# Nanobody design against a Bacteroidota Phage-Barnase-EndoU-ColicinE5/D-RelE like nuclease 2 domain-containing protein

Target sequence: MNTTKSITGKTIRLTDERWLLMVEGHPEMAGHLHDVLLTVAAPDIVLQGSADELLAATYNRADKLLVVVYKETECDGFILTAYFTKRIDKILKRKIVWQK

Starting nanobody, numbered sequentially along the chain: QVQLVESGGGPVEAGGSLRLSCAASGRTSRIVDMAWFRQAPGKEREFLSVLYLDENSTSIADSVKGRFTMSRDPAKITVYLQMNGLKPEDTAVYYCAAATKPPGSFGDNDDEFDDWGQGTQVTVSS

Structure prediction before any mutation:
Amino acid sequence: MNTTKSITGKTIRLTDERWLLMVEGHPEMAGHLHDVLLTVAAPDIVLQGSADELLAATYNRADKLLVVVYKETECDGFILTAYFTKRIDKILKRKIVWQK
Amino acid sequence: QVQLVESGGGPVEAGGSLRLSCAASGRTSRIVDMAWFRQAPGKEREFLSVLYLDENSTSIADSVKGRFTMSRDPAKITVYLQMNGLKPEDTAVYYCAAATKPPGSFGDNDDEFDDWGQGTQVTVSS
């Protein structure tokens, strides 16, 4: 079990099982667990997902975003998935919830 | 592989209710997320709801929030979509989907759900 804190101060968990499945789906994520947790805690921008989930993003490398999808509940939350993308314009079309 | 079978669709009058079911069989132990989508004629597939199995938590699309509720049978991998206050614009084929890897985002072209049912028709008359 891994935890971090979101920009609203809520504890956000990432189960070991979900982390393993994230890496299976996005092999480029292997070795980036700390980057994922840090992106939720200190994002460059947070965007609205298609439902109630949020997308925390940071510029990890030139011309790429690290995107971490998470959901908050009343008191806590959890990370759903994460990936690197070059399609920055697609991500930034979403509604901005918070920006550094 | 996972097989998904939807049931419970059919005709219903406006304002009425339906409960859709999706039974999963096969290699169900690897399922991480299950979801409901719908597709009306001539429209793109629309995300409705997802259940995160490891967190036992659901998310509902804003377009149906307050009317649709997703739930599961704890004894088996069966999920339900309770649809209340149905409107003619809810007429569509409703699909159940399962993912063995966490999907990137819902409702975008980057759909990562691995397995889909054949769909069940819901027709809402005015």
């Amino acid at each position: 079990m891994n935890t971090t804190k979101s920009i609203t101060g809520k504890t956000i968990r990432l189960t070991d099982e979900r982390w393993l499945l994230m890496v299976e789906g996005h092999p480029e994520m292997a070795g980036h667990l700390h980057d994922v947790l840090l992106t939720v805690a200190a994002p460059d921008i947070v965007l609205q997902g298609s439902a109630d989930e949020l997308l925390a993003a940071t510029y990890n490398r030139a011309d790429k975003l690290l995107v971490v999808v998470y959901k908050e509940t009343e008191c806590d939350g959890f990370i759903l998935t994460a990936y690197f993308t070059k399609r920055i314009d697609k991500i930034l079309k979403r509604k901005i919830v918070w920006q550094k | 592989q996972v097989q998904l079978v939807e049931s419970g669709g059919g005709p219903v009058e406006a304002g009425g209710s339906l409960r859709l079911s999706c039974a999963a069989s096969g290699r169900t132990s690897r399922i991480v997320d299950m979801a409901w989508f719908r597709q009306a004629p001539g429209k793109e597939r629309e995300f409705l709801s997802v259940l995160y199995l490891d967190e036992n938590s659901t998310s509902i699309a804003d377009s149906v929030k307050g009317r649709f509720t997703m739930s599961r049978d704890p004894a088996k991998i069966t999920v339900y979509l309770q649809m209340n206050g149905l409107k003619p614009e809810d007429t569509a084929v409703y699909y159940c989907a399962a993912a063995t890897k966490p999907p990137g985002s819902f409702g975008d072209n980057d759909d990562e759900f691995d397995d889909w049912g054949q769909g069940t028709q819901v027709t809402v008359s005015s």

None of these nanobodies was made or assayed; all structures and effects on binding are predictions.

## 1. T100W

The first candidate enlarged T100, a CDR3 residue that only grazed L21 on a target helix. The swap was predicted to be neutral, and the starting design remained the baseline. Even tryptophan merely brushed the target's L21 and E24, so the position probably offered little surface to bury.

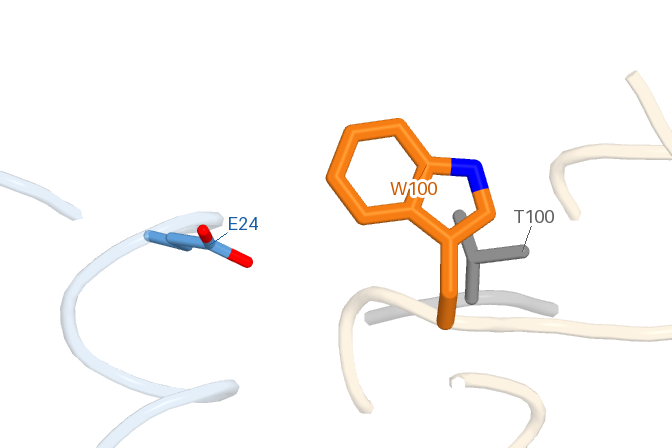
T100W beside target E24, with the old side chain in gray, the new one in orange and the target's residues in blue. Here and below, any dashes link polar atoms that lie close in one sampled model; a bond that most other predictions lack is treated as absent in the text.

## 2. D33Y and T58S

In CDR1, D33 formed a salt bridge with target R18, while in CDR2, T58 hydrogen-bonded through its backbone to target K71. Together, D33Y and T58S ranked level with the baseline and were not kept.

Y33 hydrogen-bonded to the target's R18 and L80 backbone, perhaps making up for the salt bridge. S58 retained the K71 bond, which needed no particular side chain.

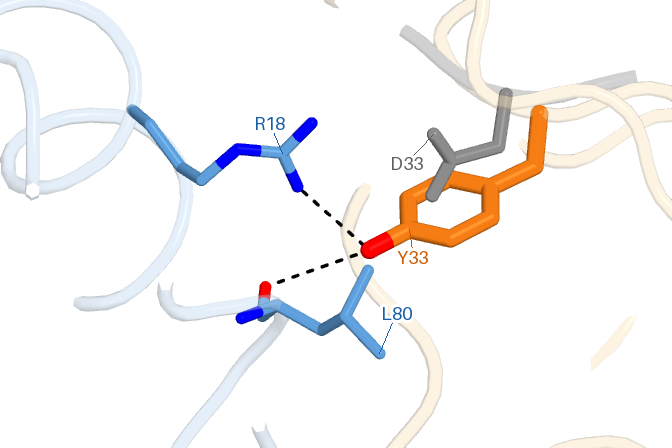
D33Y with target R18 and L80.

## 3. F106P

The aromatic CDR3 residue F106 held the target's S50 loop through a backbone hydrogen bond. F106P was predicted to boost binding greatly and became the baseline.

Proline packed against target S50, and its backbone bonded to both S50 and R94. The binder's neighboring S105 gave up target R94 for E53 and the S50 backbone. Removing the bulky ring may have let CDR3 settle more closely against these loops.

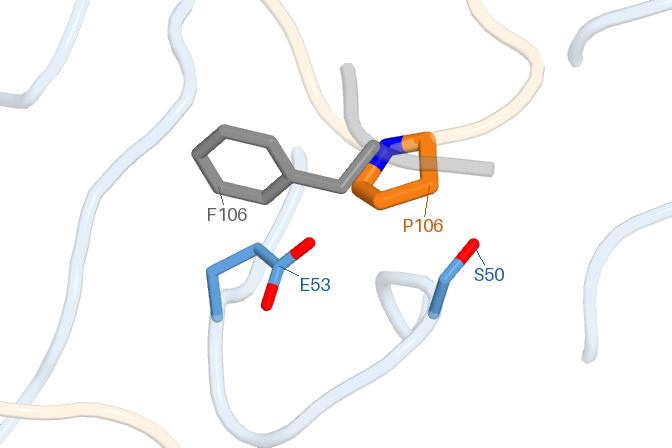
F106P with target S50 and E53.

## 4. S29R and S105Q

S29 in CDR1 lightly touched target E17, and S105 in CDR3 bonded to target E53 and the S50 backbone. The predicted effect of S29R with S105Q was negative, so both were dropped.

R29 found no stable partner, and Q105 bonded to target S50 but lost E53. The binder's P106 also stopped packing on S50, and its D54 lost a bond to target T15. The longer glutamine may have unsettled CDR3, although the swaps were not tried separately.

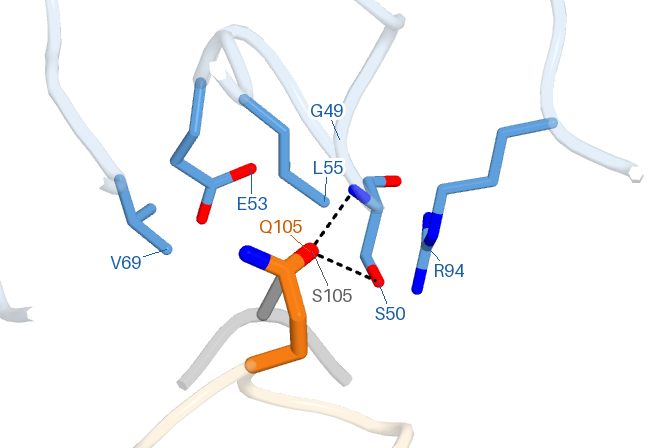
S105Q among target residues including S50, E53 and R94.

## 5. G107Y

G107 in CDR3 had only a backbone hydrogen bond to target K90. Placing tyrosine there ranked better, and the candidate became the baseline.

The ring packed on the target's strand residues L80 and T81, and Y107 hydrogen-bonded to R18 on the helix. The pose shifted, bringing the binder's F47 and D62 to target S50 and its P102 backbone to target H26, at the cost of hydrogen bonds to target T15, K71 and T81. Tyrosine probably suited the site by covering a nonpolar surface while offering a hydroxyl to the arginine beside it.

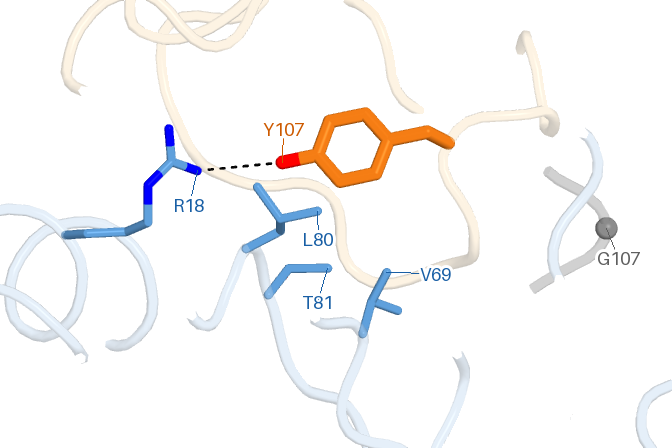
G107Y with target R18, V69, L80 and T81, the old binder laid onto the new pose.

## 6. G104S

The backbone of G104 in CDR3 hydrogen-bonded to H26 in a target loop. G104S was predicted to be strongly deleterious and was discarded.

Serine kept that bond and added packing on target H26 and Y83, so the contacts did not explain the drop. The loop may have needed a backbone conformation that glycine adopts most easily.

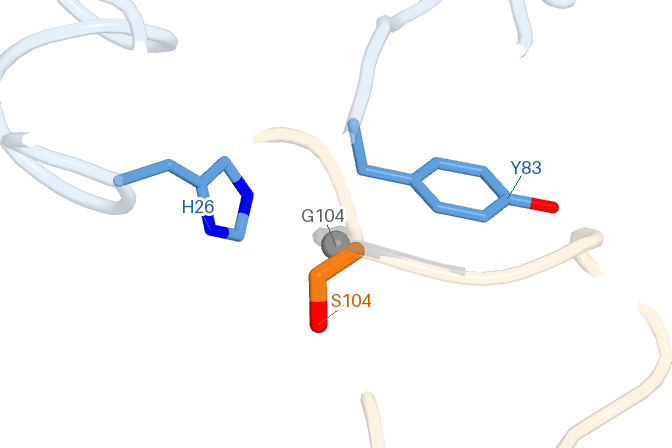
G104S with target H26 and Y83.

## 7. G104T

This candidate put threonine in place of the same glycine, the backbone partner of target H26. It ranked worse than the baseline and was set aside.

T104 packed on target H26 and Y83 without the hydrogen bond, and the binder's D62 and D108 lost their bonds to target S50. This again suggested a preference for glycine. Threonine cost less than the smaller serine, however, so bulk alone was an unlikely cause.

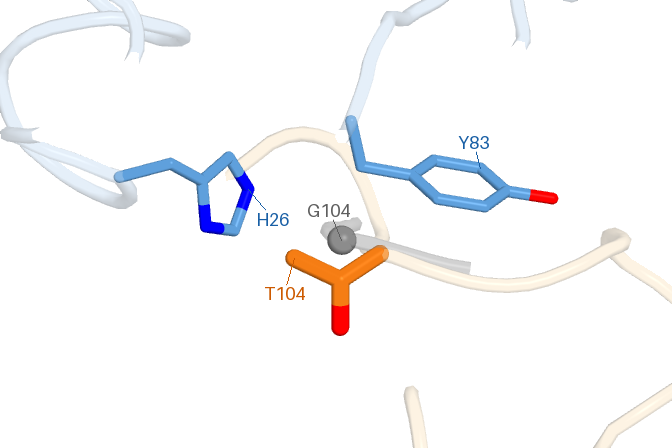
G104T with target H26 and Y83.

## 8. S105K and D108E

Both swaps fell in CDR3, where S105 now only skimmed target T81 and Y83, and D108 bonded to target S50 and formed a salt bridge with R94. The pair was predicted to diminish binding, leaving the baseline unchanged.

K105 gained no real contact. E108 kept the aspartate's partners but brought its negative charge close to target E53. That repulsion was a plausible cause, though the lysine may have contributed.

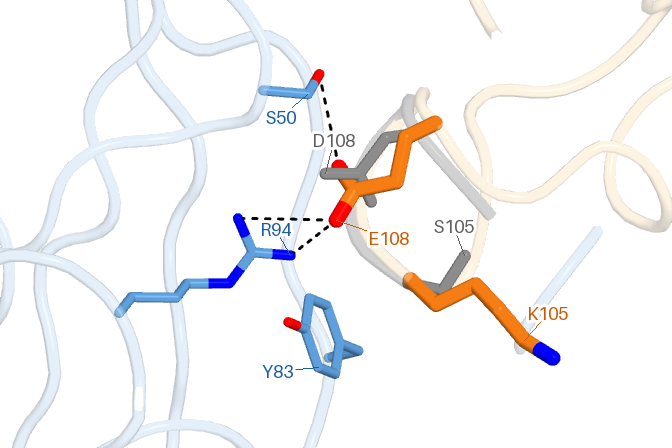
D108E and S105K with target S50, Y83 and R94.

## 9. K101N and Y107F

Within CDR3, K101 rested on target G25, while Y107 bonded to target R18 and packed on L80 and T81. Combining K101N with Y107F had a large negative predicted effect, and neither was retained.

N101 still lay against G25, but F107 moved to target A51 and E53. The binder's F47, D62 and P102 lost the contacts that had arrived with tyrosine. The hydroxyl may have held the ring in place, although a role for K101N could not be excluded.

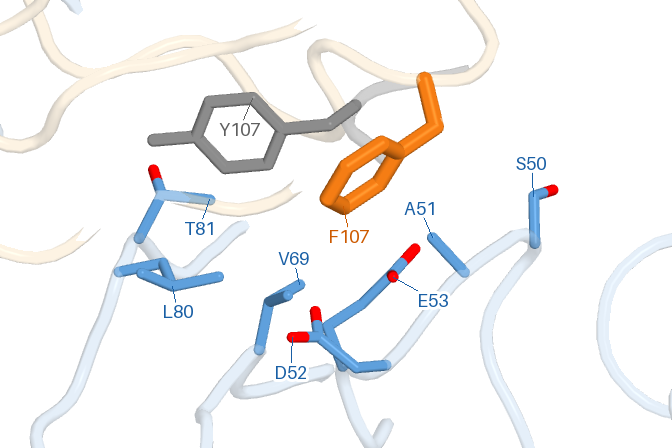
Y107F among target residues including A51, E53, L80 and T81.

## 10. V32I

V32 in CDR1 made glancing contact with R18 and L21 on the target helix. Lengthening it to isoleucine was predicted to leave binding about the same, so valine stayed.

I32 packed on target E17, R18 and L21. The added contact apparently mattered little, perhaps because this side of the helix was largely polar.

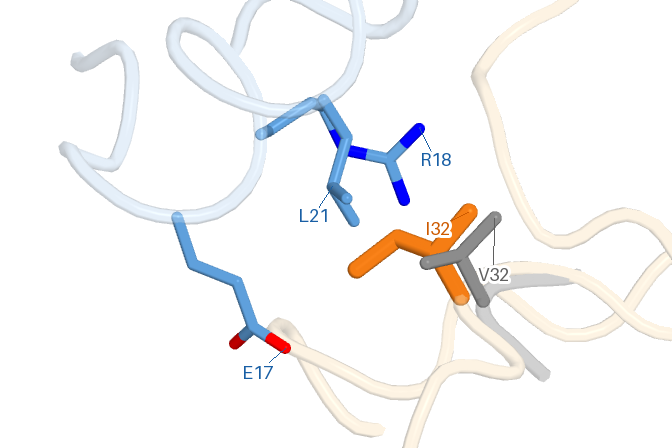
V32I with target E17, R18 and L21.

## 11. E55F and T58A

In CDR2, E55 formed a salt bridge with target R13 and packed on F78, and the T58 backbone bonded to target K71. E55F with T58A was predicted to be beneficial, and both swaps entered the baseline.

F55 lay across target R13, T15, R18, F78 and L80, while A58 preserved the backbone bond. An aromatic ring can pack against both hydrophobic residues and the flat faces of arginines, which may have outweighed the lost salt bridge. E55F was thus the likelier contributor, but it was never tried alone.

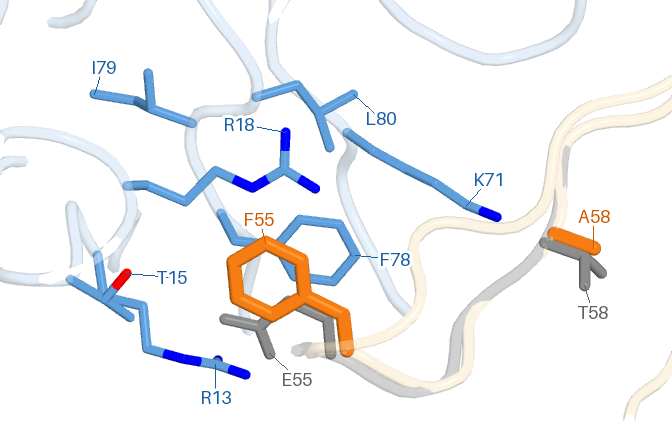
E55F and T58A with target residues including R13, R18, K71, F78 and L80.

## 12. S57Q

S57 in CDR2 hydrogen-bonded to target K71 and packed on F78. With glutamine there, the candidate ranked alongside the baseline and was not adopted.

Q57 kept the packing but lost the bond. New contacts from the binder's Y52 to target F78, and from its Y107 backbone to target S50, may have compensated.

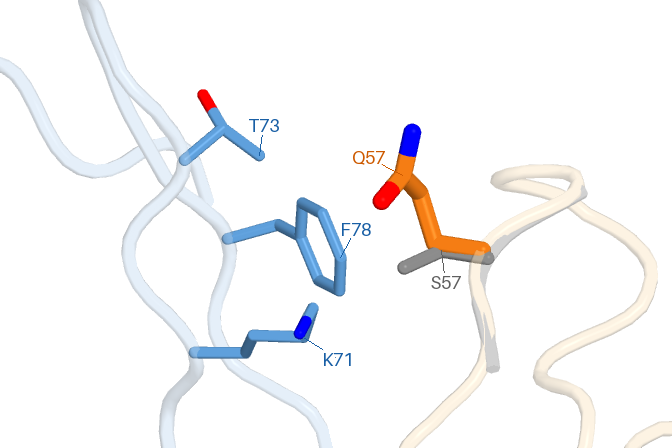
S57Q with target K71, T73 and F78.

## 13. Y107L

In the current baseline, Y107 bonded to target R18 and packed on V69 and L80. Y107L ranked far worse, so tyrosine remained.

Leucine touched only L80, and the binder's P102 came off target T81. Hydrophobicity alone seemed insufficient here, as leucine lacked both the reach and the hydroxyl of tyrosine.

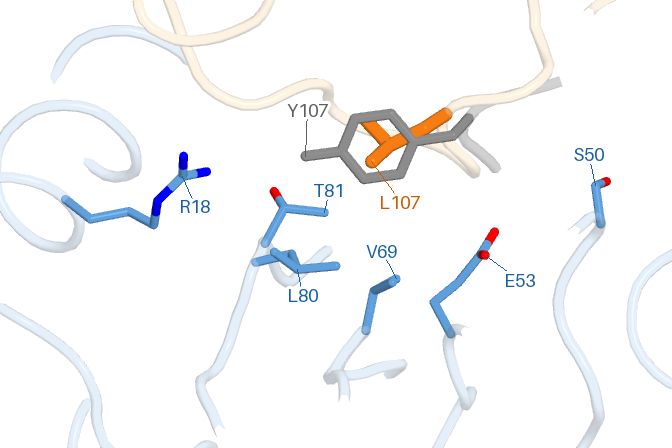
Y107L among target residues including R18, V69, L80 and T81.

## 14. D108N

D108N removed the charge from the CDR3 aspartate that packed on target S50 and paired with R94. The swap was predicted to diminish binding sharply and was rejected.

N108 had no lasting target contact, and packing on target L21, T81 and R94 was lost elsewhere in the binder. Since asparagine is about the size of aspartate, the salt bridge was probably an anchor for the loop.

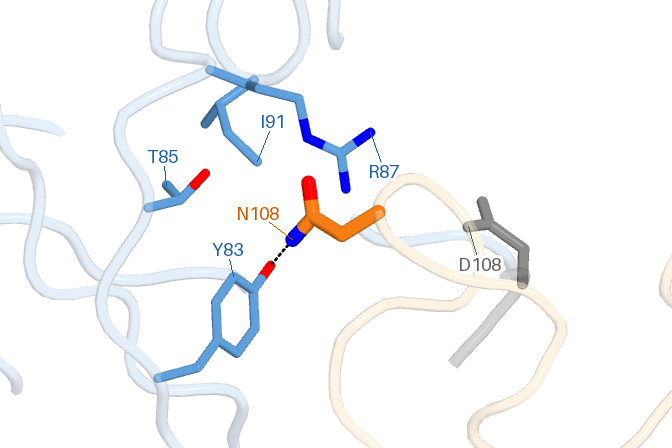
D108N with target Y83, T85, R87 and I91, the old binder laid onto the new pose.

## 15. D33T and G104A

D33 in CDR1 paired with target R18, and the G104 backbone in CDR3 bonded to target H26. Together, D33T and G104A were predicted to be highly deleterious, and the baseline stood.

T33 made no consistent contact. A104 kept its backbone bond, but the binder's P102 and P103 stopped packing on target T81, and its F55 left target T15. The result fitted the earlier sensitivity at position 104, though the missing salt bridge could also have mattered.

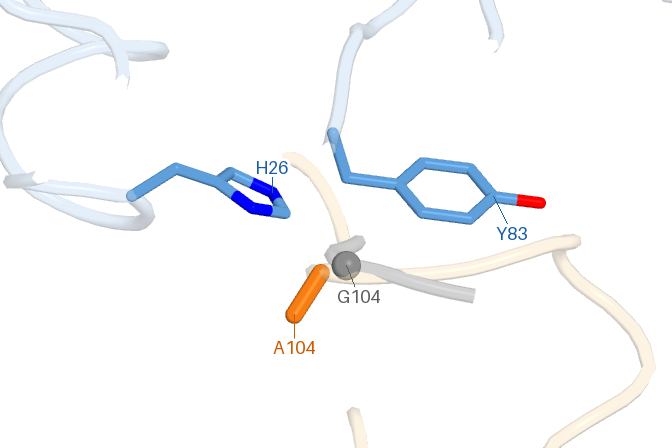
G104A with target H26 and Y83.

## 16. Y107G

This swap returned position 107 to glycine, removing the side chain that met target R18, V69 and L80. The predicted effect was strongly negative, and it was not carried forward.

G107 only brushed target S50. The binder's P102 and P103 also lost their backbone bonds to target H26 and T81, respectively, suggesting that tyrosine helped seat the whole CDR3 loop.

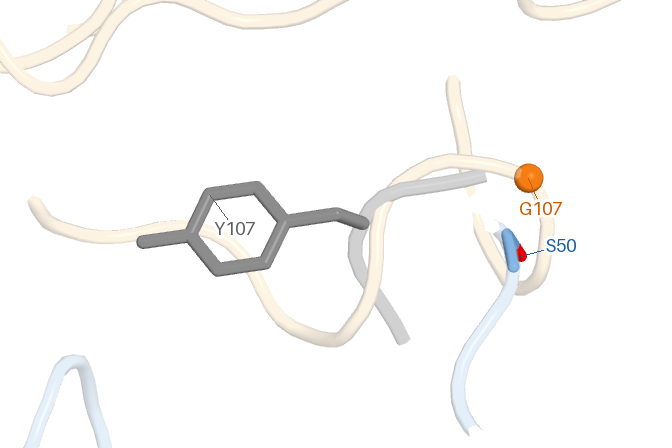
Y107G with target S50, the old binder laid onto the new pose.

## 17. P106S

P106 in CDR3 now packed on target R94. Serine in its place was predicted to be neutral, and the baseline kept proline.

S106 hydrogen-bonded to R94 instead. Proline's rigidity therefore seemed dispensable in this pose, and its earlier benefit may have come mainly from being smaller than phenylalanine.

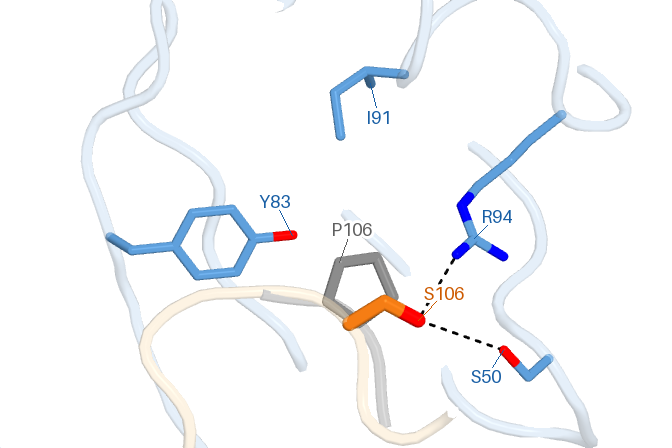
P106S with target S50, Y83, I91 and R94.

## 18. Y52W and S57G

In CDR2, Y52 packed on target L80, while S57 bonded to target K71 and lay against F78. The candidate with Y52W and S57G ranked much worse and was dropped.

W52 packed on target K71 and L80, but G57 had no stable contact, and the binder's Y107 lost its bond to target R18. The larger ring may have disturbed Y107, or glycine may have loosened CDR2; the pair could not distinguish these.

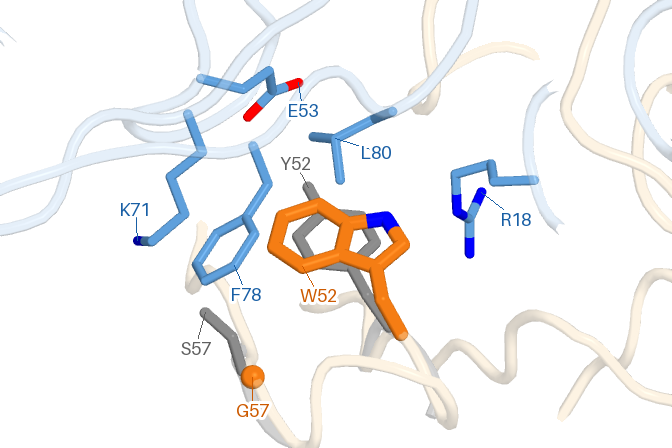
Y52W and S57G with target R18, E53, K71, F78 and L80.

## The best design and what the target wants

Candidate 11 was the best design, carrying E55F, T58A, F106P and G107Y. It ranked far better than the start, with a confidently predicted interface.

Final sequence: QVQLVESGGGPVEAGGSLRLSCAASGRTSRIVDMAWFRQAPGKEREFLSVLYLDFNSASIADSVKGRFTMSRDPAKITVYLQMNGLKPEDTAVYYCAAATKPPGSPYDNDDEFDDWGQGTQVTVSS

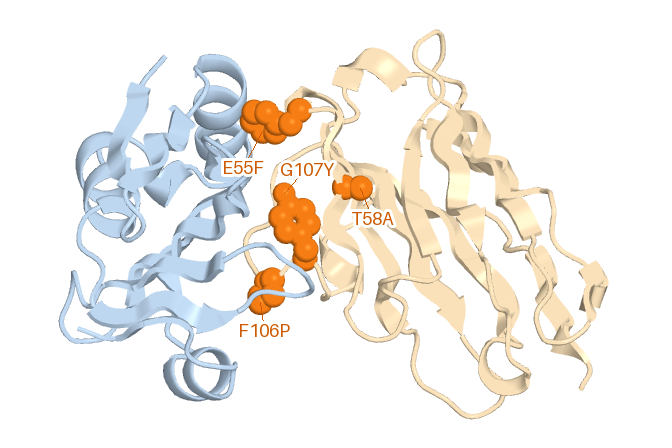
The final complex, with the target in pale blue, the binder in pale orange and the side chains that differ from the start as orange spheres.

The predictions favored a binder that covered the target's strand surface at V69, F78 and L80 with aromatic rings and gave polar partners to the nearby arginines. In CDR3, that meant tyrosine at 107 to reach target R18, aspartate at 108 to pair with target R94, glycine at 104 beside target H26, and a compact residue such as proline or serine at 106. The binder's P102 and P103 seated this loop against target L21, M22 and T81.

In CDR2, the favored combination placed phenylalanine at 55 next to Y52, with the backbone at 58 bonding to target K71. The binder's D33 and D54 supplied negative charge for target R18. Extra bulk at binder positions 32 and 100 brought no predicted gain.

The predictions argued most clearly against adding a side chain at 104, shrinking Y107 or neutralizing D108. On the weaker evidence of paired swaps, they also disfavored long side chains at 105, glutamate at 108, phenylalanine at 107, and tryptophan at 52 combined with glycine at 57.